# Shaping a nanobody around NrdH-redoxin

A phenylalanine sits in a loop of NrdH-redoxin from Micromonospora, offering its flat, greasy ring to a binding partner. The rest of the site runs across a helix and the neighboring strands. Our binder is a 120-residue nanobody, and each step below tries one mutation on the current lead, the best design so far. All structures and outcomes here come from computation, with nothing measured at the bench.

The target, which may be one domain of the full protein: MITKLFTFGYGQTCPFTGRKLDDHYATITAATEAECTALMVNLFGAGWAFPYDTPEAAGVDRFGLTEHLRLTVGPAADASREAP

The starting nanobody: QVQLQESGGGLVQPGGSLRLSCTASESTSRIYLMGWYRQISGKERELVARILLEDGMTDYSDSVKGRFTITRDNTKNTVYLQMNSLKRGDTAVYYCNANRLGSGSVDNIWGQGTQVTVSS

A model of the two together, with the target as the first chain:
Amino acid sequence: MITKLFTFGYGQTCPFTGRKLDDHYATITAATEAECTALMVNLFGAGWAFPYDTPEAAGVDRFGLTEHLRLTVGPAADASREAP
Amino acid sequence: QVQLQESGGGLVQPGGSLRLSCTASESTSRIYLMGWYRQISGKERELVARILLEDGMTDYSDSVKGRFTITRDNTKNTVYLQMNSLKRGDTAVYYCNANRLGSGSVDNIWGQGTQVTVSS
């Protein structure tokens, strides 16, 4: 499982609530970075700024960011059996 | 594989109420978003309401805000749409939708549709 934090940057509005997301981030956990990004893009389109690996890297405490969303989607049942 | 079973449609008078249900046939472990879209005759399918299953965050179209309420029961793999103050313009086929995380992409899963008719 991989956890990514996505900051929304400046000037973004939540499509669900209408809230301004200037000092917010989303925490997405899935099997791969690609899955985390796919979830983020499906929910928010291009309306986010940068992905980070840790709260420290995202500056959560330094900038006083608020978690807007926490989403976890578990791995597919057969994901470990698929080989490239 | 996931299938969606819808119920609760029918005929109702203007001002009346209906409650739609949509149940996923298997575990919702890869489903993260569920909701309803509707197709009014002669128009394209449009969002009615959707809900994020983990935290319950909701999104409503402007045409139904204040009249419709979407809720979830994760223990039953079910979402509900309570439809109050129905108008003739709400007459449509209502489709349950679920977004499921596939391998690096998102799949849309659709129900069969249920007819809602608002008529005096």
């Amino acid at each position: 499982m991989i956890t990514k934090l996505f900051t929304f940057g400046y000037g973004q509005t939540c499509p669900f609530t209408g809230r301004k997301l200037d000092d917010h981030y989303a925490t997405i956990t899935a099997a791969t970075e690609a899955e985390c990004t796919a979830l983020m893009v499906n929910l928010f389109g291009a309306g986010w700024a940068f992905p980070y690996d840790t709260p420290e890297a995202a500056g959560v405490d330094r900038f006083g960011l608020t978690e807007h969303l926490r989403l976890t989607v578990g791995p597919a049942a057969d994901a470990s059996r698929e080989a490239p | 594989q996931v299938q969606l079973q819808e119920s609760g449609g029918g005929l109702v008078q203007p001002g009346g109420s209906l409650r739609l249900s949509c149940t996923a046939s298997e575990s919702t472990s890869r489903i993260y978003l569920m909701g309803w879209y509707r197709q009014i005759s002669g128009k394209e399918r449009e969002l009615v309401a959707r809900i994020l299953l983990e935290d319950g965050m909701t999104d409503y179209s402007d045409s139904v805000k204040g009249r419709f309420t979407i809720t979830r029961d994760n223990t039953k793999n079910t979402v509900y749409l309570q439809m109050n103050s129905l108008k003739r313009g709400d007459t449509a086929v209502y489709y349950c939708n679920a977004n499921r995380l596939g391998s690096g992409s998102v799949d849309n899963i659709w129900g069969q549709g249920t007819q809602v008719t608002v008529s005096s």

Numbering runs sequentially along each chain and follows no antibody scheme. That phenylalanine is the target's F16, and the binder's L33, R50, L52, M57 and D59 gather around it. The binder's Y32 and L101 reach the helix carrying the target's E35, L39, N42 and L43, while its E54 meets the strand at L71 and T72.

## CDR3 and the CDR2 methionine

Does N108->D damage binding to the target? It doesn't; predicted binding is stable. Neither asparagine nor aspartate makes steady contact from this CDR3 position. The binder's N99 loses its hydrogen bond to the target's N42, at no evident cost, and the starting design remains the lead.

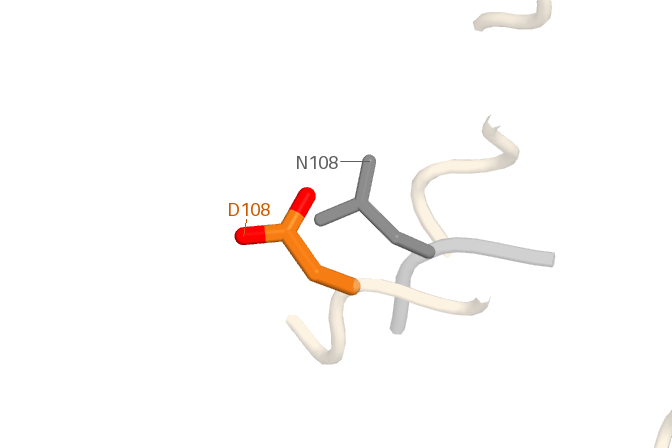
N108->D, with the old side chain gray and the new one orange; target residues, blue in these close-ups, are too distant to appear. Dashes in these pictures mark polar contacts in a single prediction; the text follows the consensus of the predictions, so the two can differ.

Is L101->V a stronger binder, a weaker one, or no change? Weaker, by prediction. Leucine in CDR3 rests against the target's E35, L39 and V73. Valine is a carbon shorter and no longer reaches L39, which may leave a gap in the hydrophobic packing.

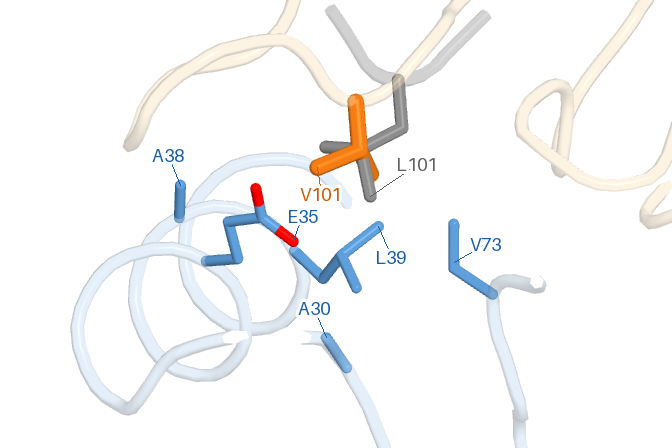
L101->V near the target's E35, L39 and V73.

How would M57->S change the interaction? It would be expected to weaken it. The long CDR2 methionine lies across the target's F16, T17 and H68, whereas serine holds no steady contact. The binder's L52 also leaves the target's L43. Serine is probably too short and polar to cover this surface.

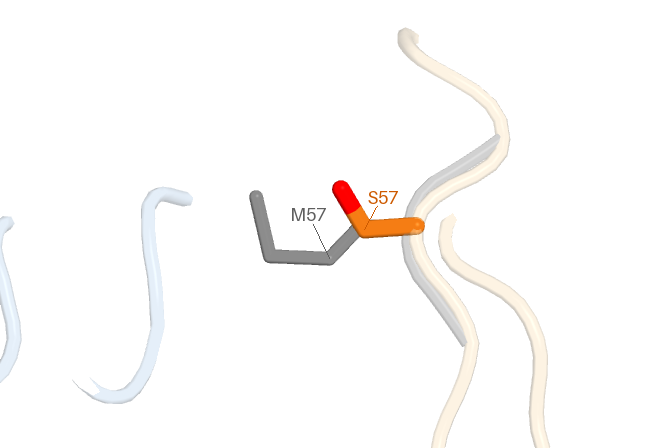
M57->S, with the old binder overlaid on the new pose and no target residue near enough to draw.

Does S103->K hurt binding? No, it holds steady in the model. The CDR3 serine has no lasting contact, and lysine only grazes the target's E35. Opposite charges can attract, but no salt bridge forms here, and the lead keeps its serine.

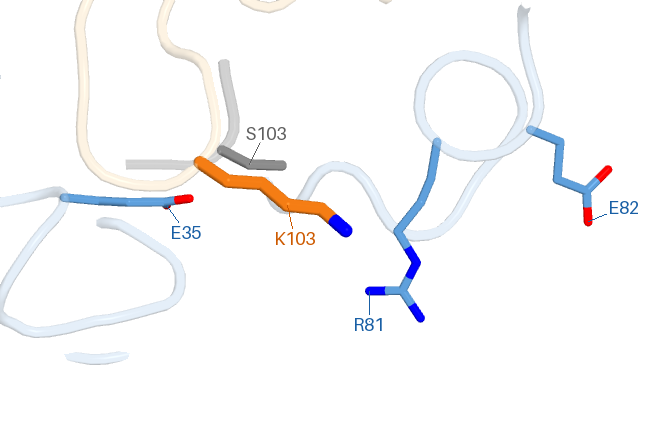
S103->K with the target's E35, R81 and E82.

Where does L101->R fall: stronger, weaker or unchanged? It is predicted to be weaker. Arginine stays against the target's V73 and hydrogen bonds to its backbone, but gives up E35 and L39. The binder also loses its R30 salt bridge to E35 and its N99 hydrogen bond to N42. Despite some new contacts elsewhere, a long, charged side chain seems a poor substitute for leucine's fit.

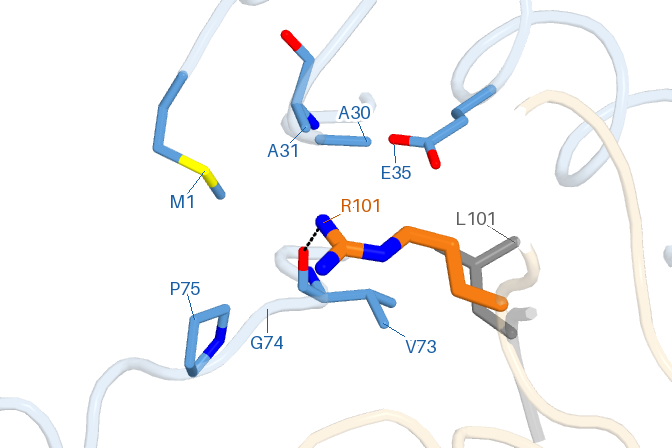
L101->R near the target's E35, V73 and G74.

What would S105->N do to the interaction? Probably nothing, according to the prediction. Serine has no steady partner, and asparagine merely brushes the target's A38. This part of CDR3 appears peripheral, and the mutation is left behind.

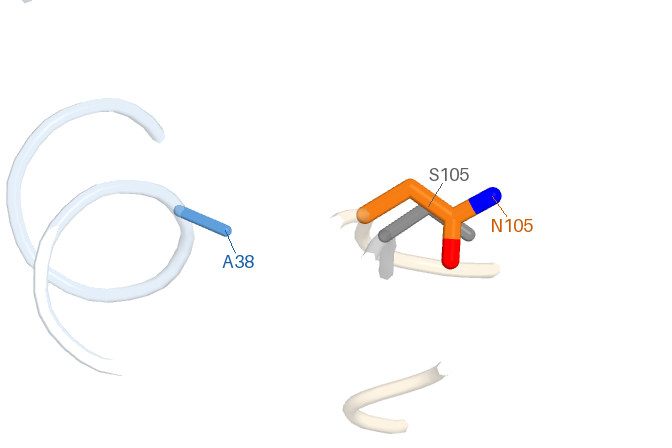
S105->N beside the target's A38.

## The F16 loop and the helix

Does L33->H damage binding? It does; predicted binding suffers. Histidine still touches the target's F16 from CDR1, as leucine does, but the binder's L52 loses that ring and its N99 loses the hydrogen bond to N42. A flat, polar side chain may unsettle the cluster around F16.

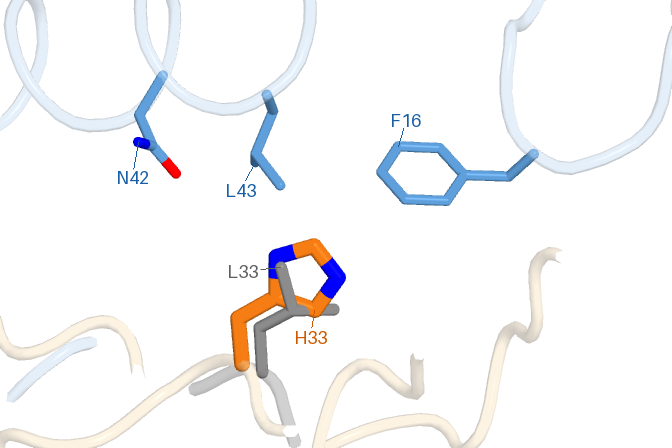
L33->H with the target's F16, N42 and L43.

Is V106->N stronger, weaker or the same? The same, as modelled. Both side chains lean on the target's N42 from CDR3, and the new amide adds no hydrogen bond. The position seems to tolerate polarity, and valine stays.

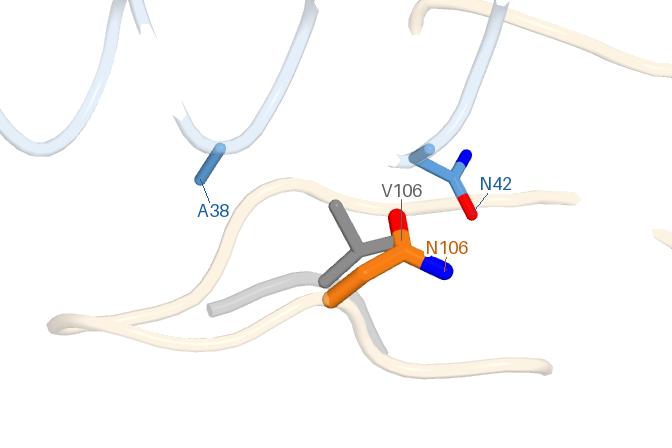
V106->N next to the target's A38 and N42.

How would L101->I affect binding? It is predicted to weaken it. Isoleucine meets the same target residues as leucine, E35, L39 and V73, so the contacts don't explain the drop. Branching close to the backbone, which valine shares, may fit less comfortably. The lead retains leucine.

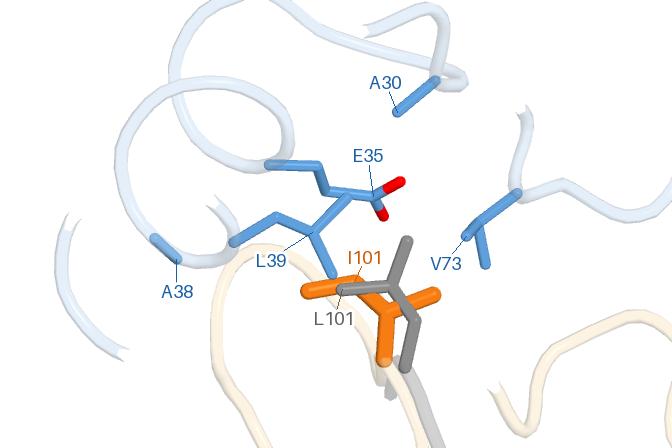
L101->I among the target's E35, L39 and V73.

Does Y32->E harm the interaction? It does; predicted binding suffers badly, and the model cannot place the binder with confidence. The CDR1 tyrosine nestles among the target's L39, L43, L71 and V73 and hydrogen bonds to N42. Trading its ring for a charge in such oily surroundings is probably costly, though the new contacts can't be read reliably.

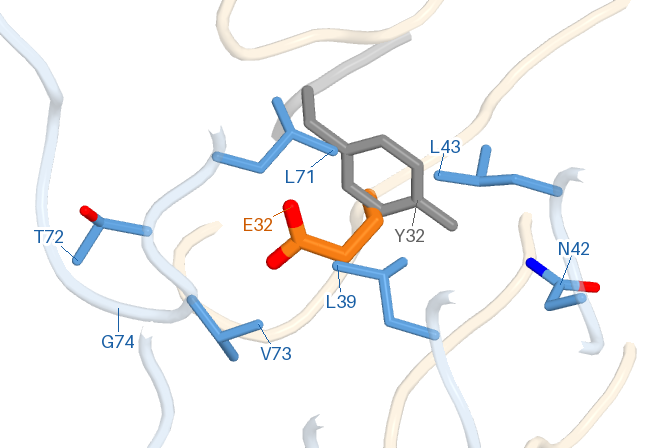
Y32->E with the target's L39, N42, L43, L71 and V73.

Is M57->N a gain, a loss or neither? A predicted loss. Like serine, asparagine holds none of methionine's contacts with the target's F16, T17 and H68. The binder's L33 and L52 also come away from F16, and L52 from L43. Both results suggest that methionine's nonpolar reach supports its neighbors.

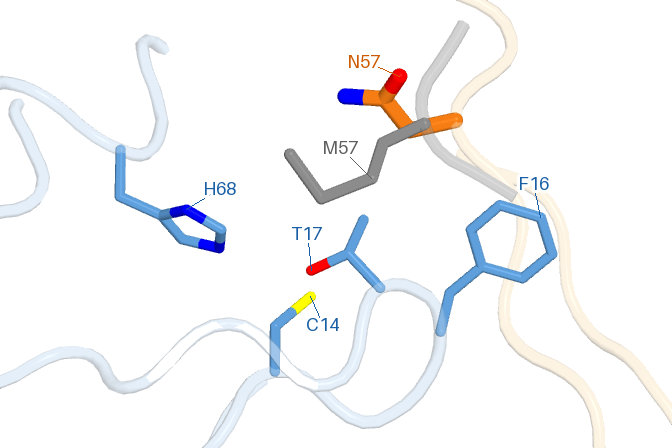
M57->N near the target's C14, F16, T17 and H68.

## CDR1 and the strand at L71

How would S29->L change the interaction? It likely wouldn't, in the model. Serine only skims the target's V73 and G74, and leucine finds no steady partner. With apparently nothing to bury it against, the extra hydrophobic surface earns no place in the lead.

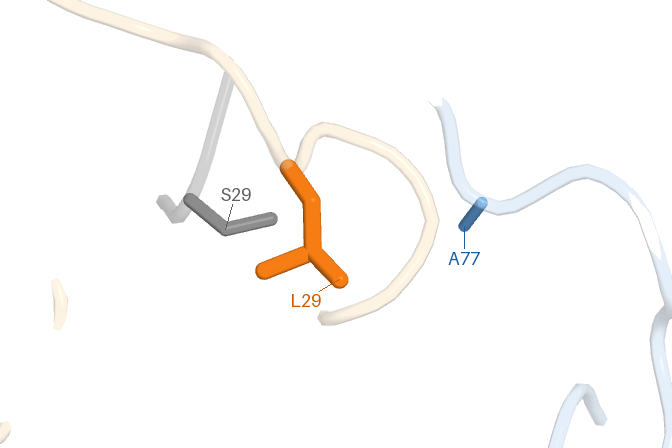
S29->L near the target's A77.

Does R30->Q damage binding? It doesn't; predicted binding is stable. The CDR1 arginine forms a salt bridge with the target's E35, lies along V73 through A76 and hydrogen bonds to the G74 backbone. Glutamine keeps only a faint touch on V73. A new backbone hydrogen bond between the binder's S29 and G74 may compensate, or arginine's contacts may be worth less than they look. The starting design still leads.

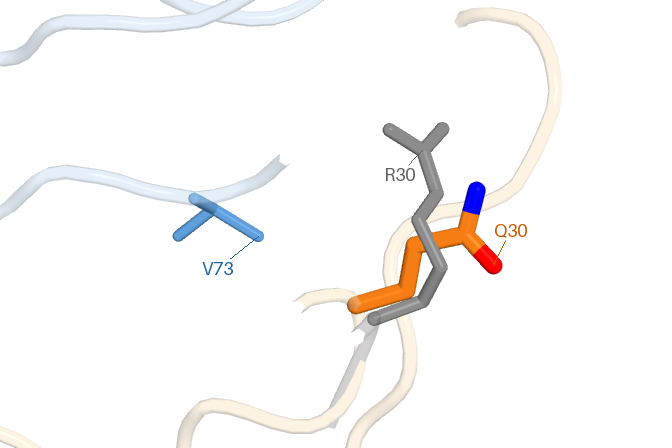
R30->Q by the target's V73, with the old binder overlaid on the new pose.

Does E54->Q come out stronger, weaker or unchanged? Stronger, by prediction, and it becomes the current lead. Both CDR2 residues lie against the target's L71 and hydrogen bond to the T72 backbone, so those contacts don't account for the gain. A neutral amide may simply be easier to tuck beside a leucine than a carboxylate, which gives up water reluctantly.

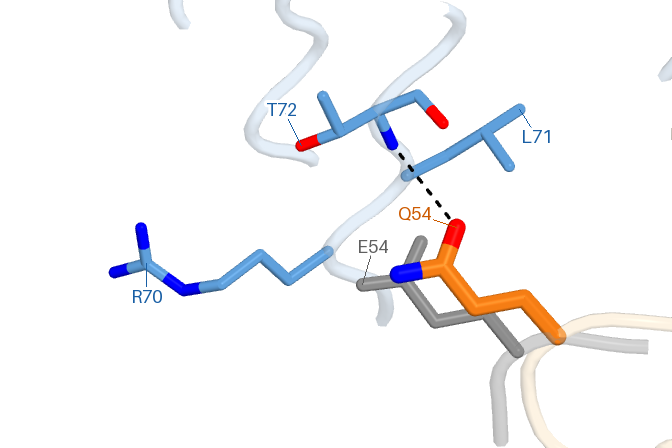
E54->Q alongside the target's R70, L71 and T72.

How would Y32->F change the interaction? It would be expected to strengthen it, and it joins Q54 in the lead. Without the hydroxyl, the ring loses its hydrogen bond to the target's N42 and its contacts with L71 and V73, but sits against L39, N42 and L43. Fewer contacts can evidently do better, perhaps because a fully nonpolar ring settles more easily onto the helix.

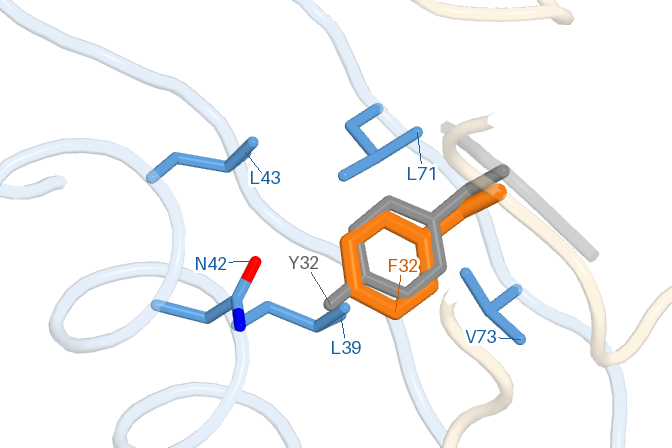
Y32->F among the target's L39, N42, L43, L71 and V73.

Does S29->N cost the new lead anything? No, predicted binding holds. Serine lightly touches the target's V73, G74 and P75, and asparagine just grazes V73. As with leucine, this marginal position seems indifferent, so serine remains.

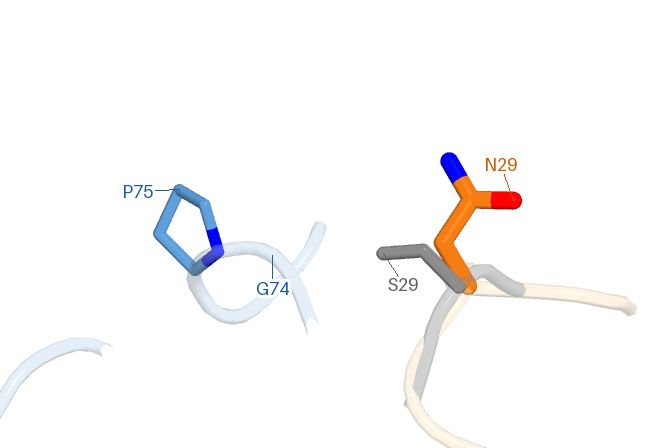
S29->N near the target's G74 and P75.

## The leucines between helix and strand

Is L52->I stronger, weaker or no different? It is predicted to be stronger, and the lead takes it on. In the previous lead, this CDR2 leucine touches the target's L43 and L69; isoleucine touches F16 and L43. The binder's L33 now reaches L43 too, and its M57 regains H68. Moving the branch point seems to tighten the cluster around F16.

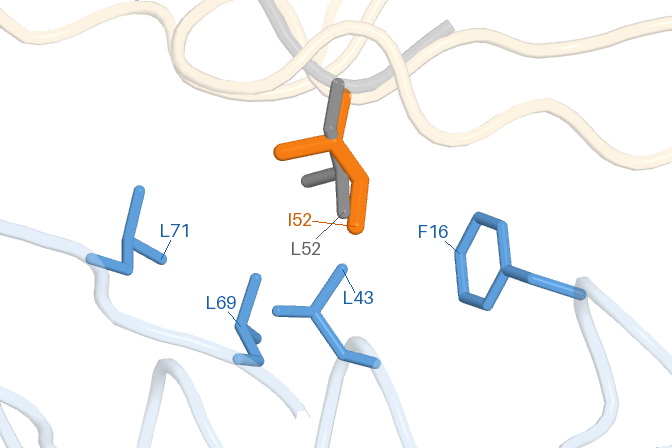
L52->I with the target's F16, L43, L69 and L71.

What would F32->A do to binding? It would weaken it sharply, the model predicts. Alanine keeps the target's L39 but cannot reach N42 or L43, and the binder's L101 loses L39. Taken with the glutamate result, this suggests that the position needs a large hydrophobic ring. Phenylalanine stays.

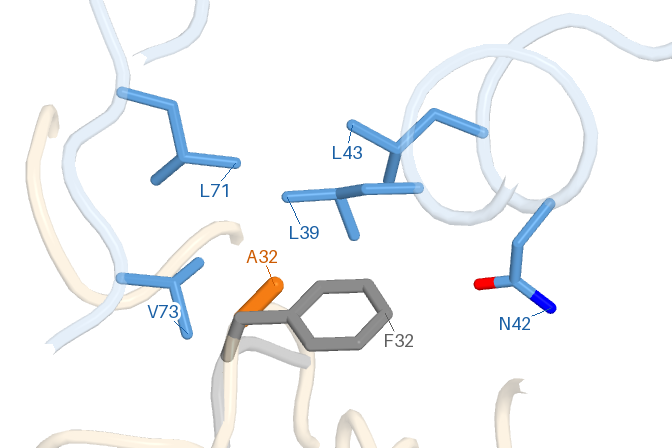
F32->A facing the target's L39, N42 and L43.

Does D55->I damage binding? It doesn't; predicted binding improves, and the mutation is kept. The CDR2 aspartate hardly reaches the target's L69, while isoleucine settles against both L69 and L71. The binder's I52 gains L71 as well, though M57 lets go of H68. Replacing a charge with hydrocarbon plausibly extends the hydrophobic contact along the strand.

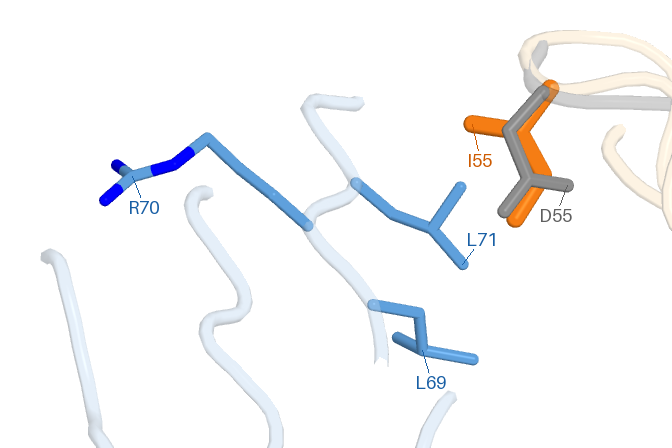
D55->I beside the target's L69, R70 and L71.

## What this target wants

The best design carries Y32->F + L52->I + E54->Q + D55->I. Its predicted binding is far better than the starting nanobody's, and its modelled interface is confident.

The final nanobody: QVQLQESGGGLVQPGGSLRLSCTASESTSRIFLMGWYRQISGKERELVARIILQIGMTDYSDSVKGRFTITRDNTKNTVYLQMNSLKRGDTAVYYCNANRLGSGSVDNIWGQGTQVTVSS

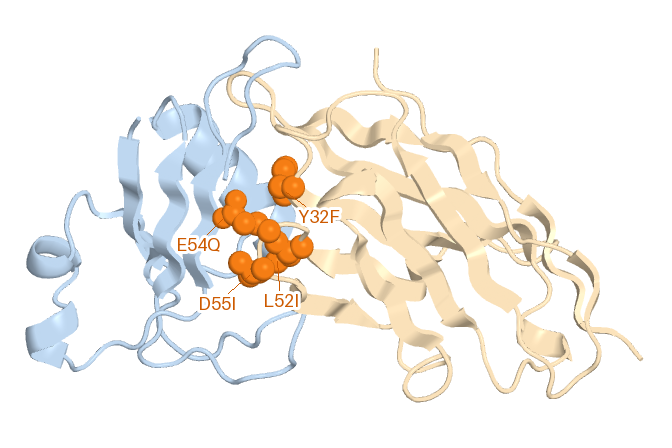
The whole final complex, with the target pale blue, the binder pale orange and the side chains that differ from the start as orange spheres.

The predictions favor continuous hydrophobic cover over the target's F16, L39, L43, L69 and L71. On the helix, that means a large ring at binder position 32, preferably phenylalanine, and leucine at 101, where even isoleucine falls short. Around F16, they favor leucine at 33, isoleucine at 52 and methionine at 57. Along the strand, they favor neutral glutamine at 54, hydrogen bonded to the target's T72 backbone, and isoleucine at 55.

The substitutions tried at binder positions 29, 30, 103, 105, 106 and 108 make little predicted difference, even when a salt bridge is lost. What the predictions discourage is charge at 32, 54, 55 or 101, histidine at 33, short polar residues at 57, and shrinking the side chains at 32 or 101.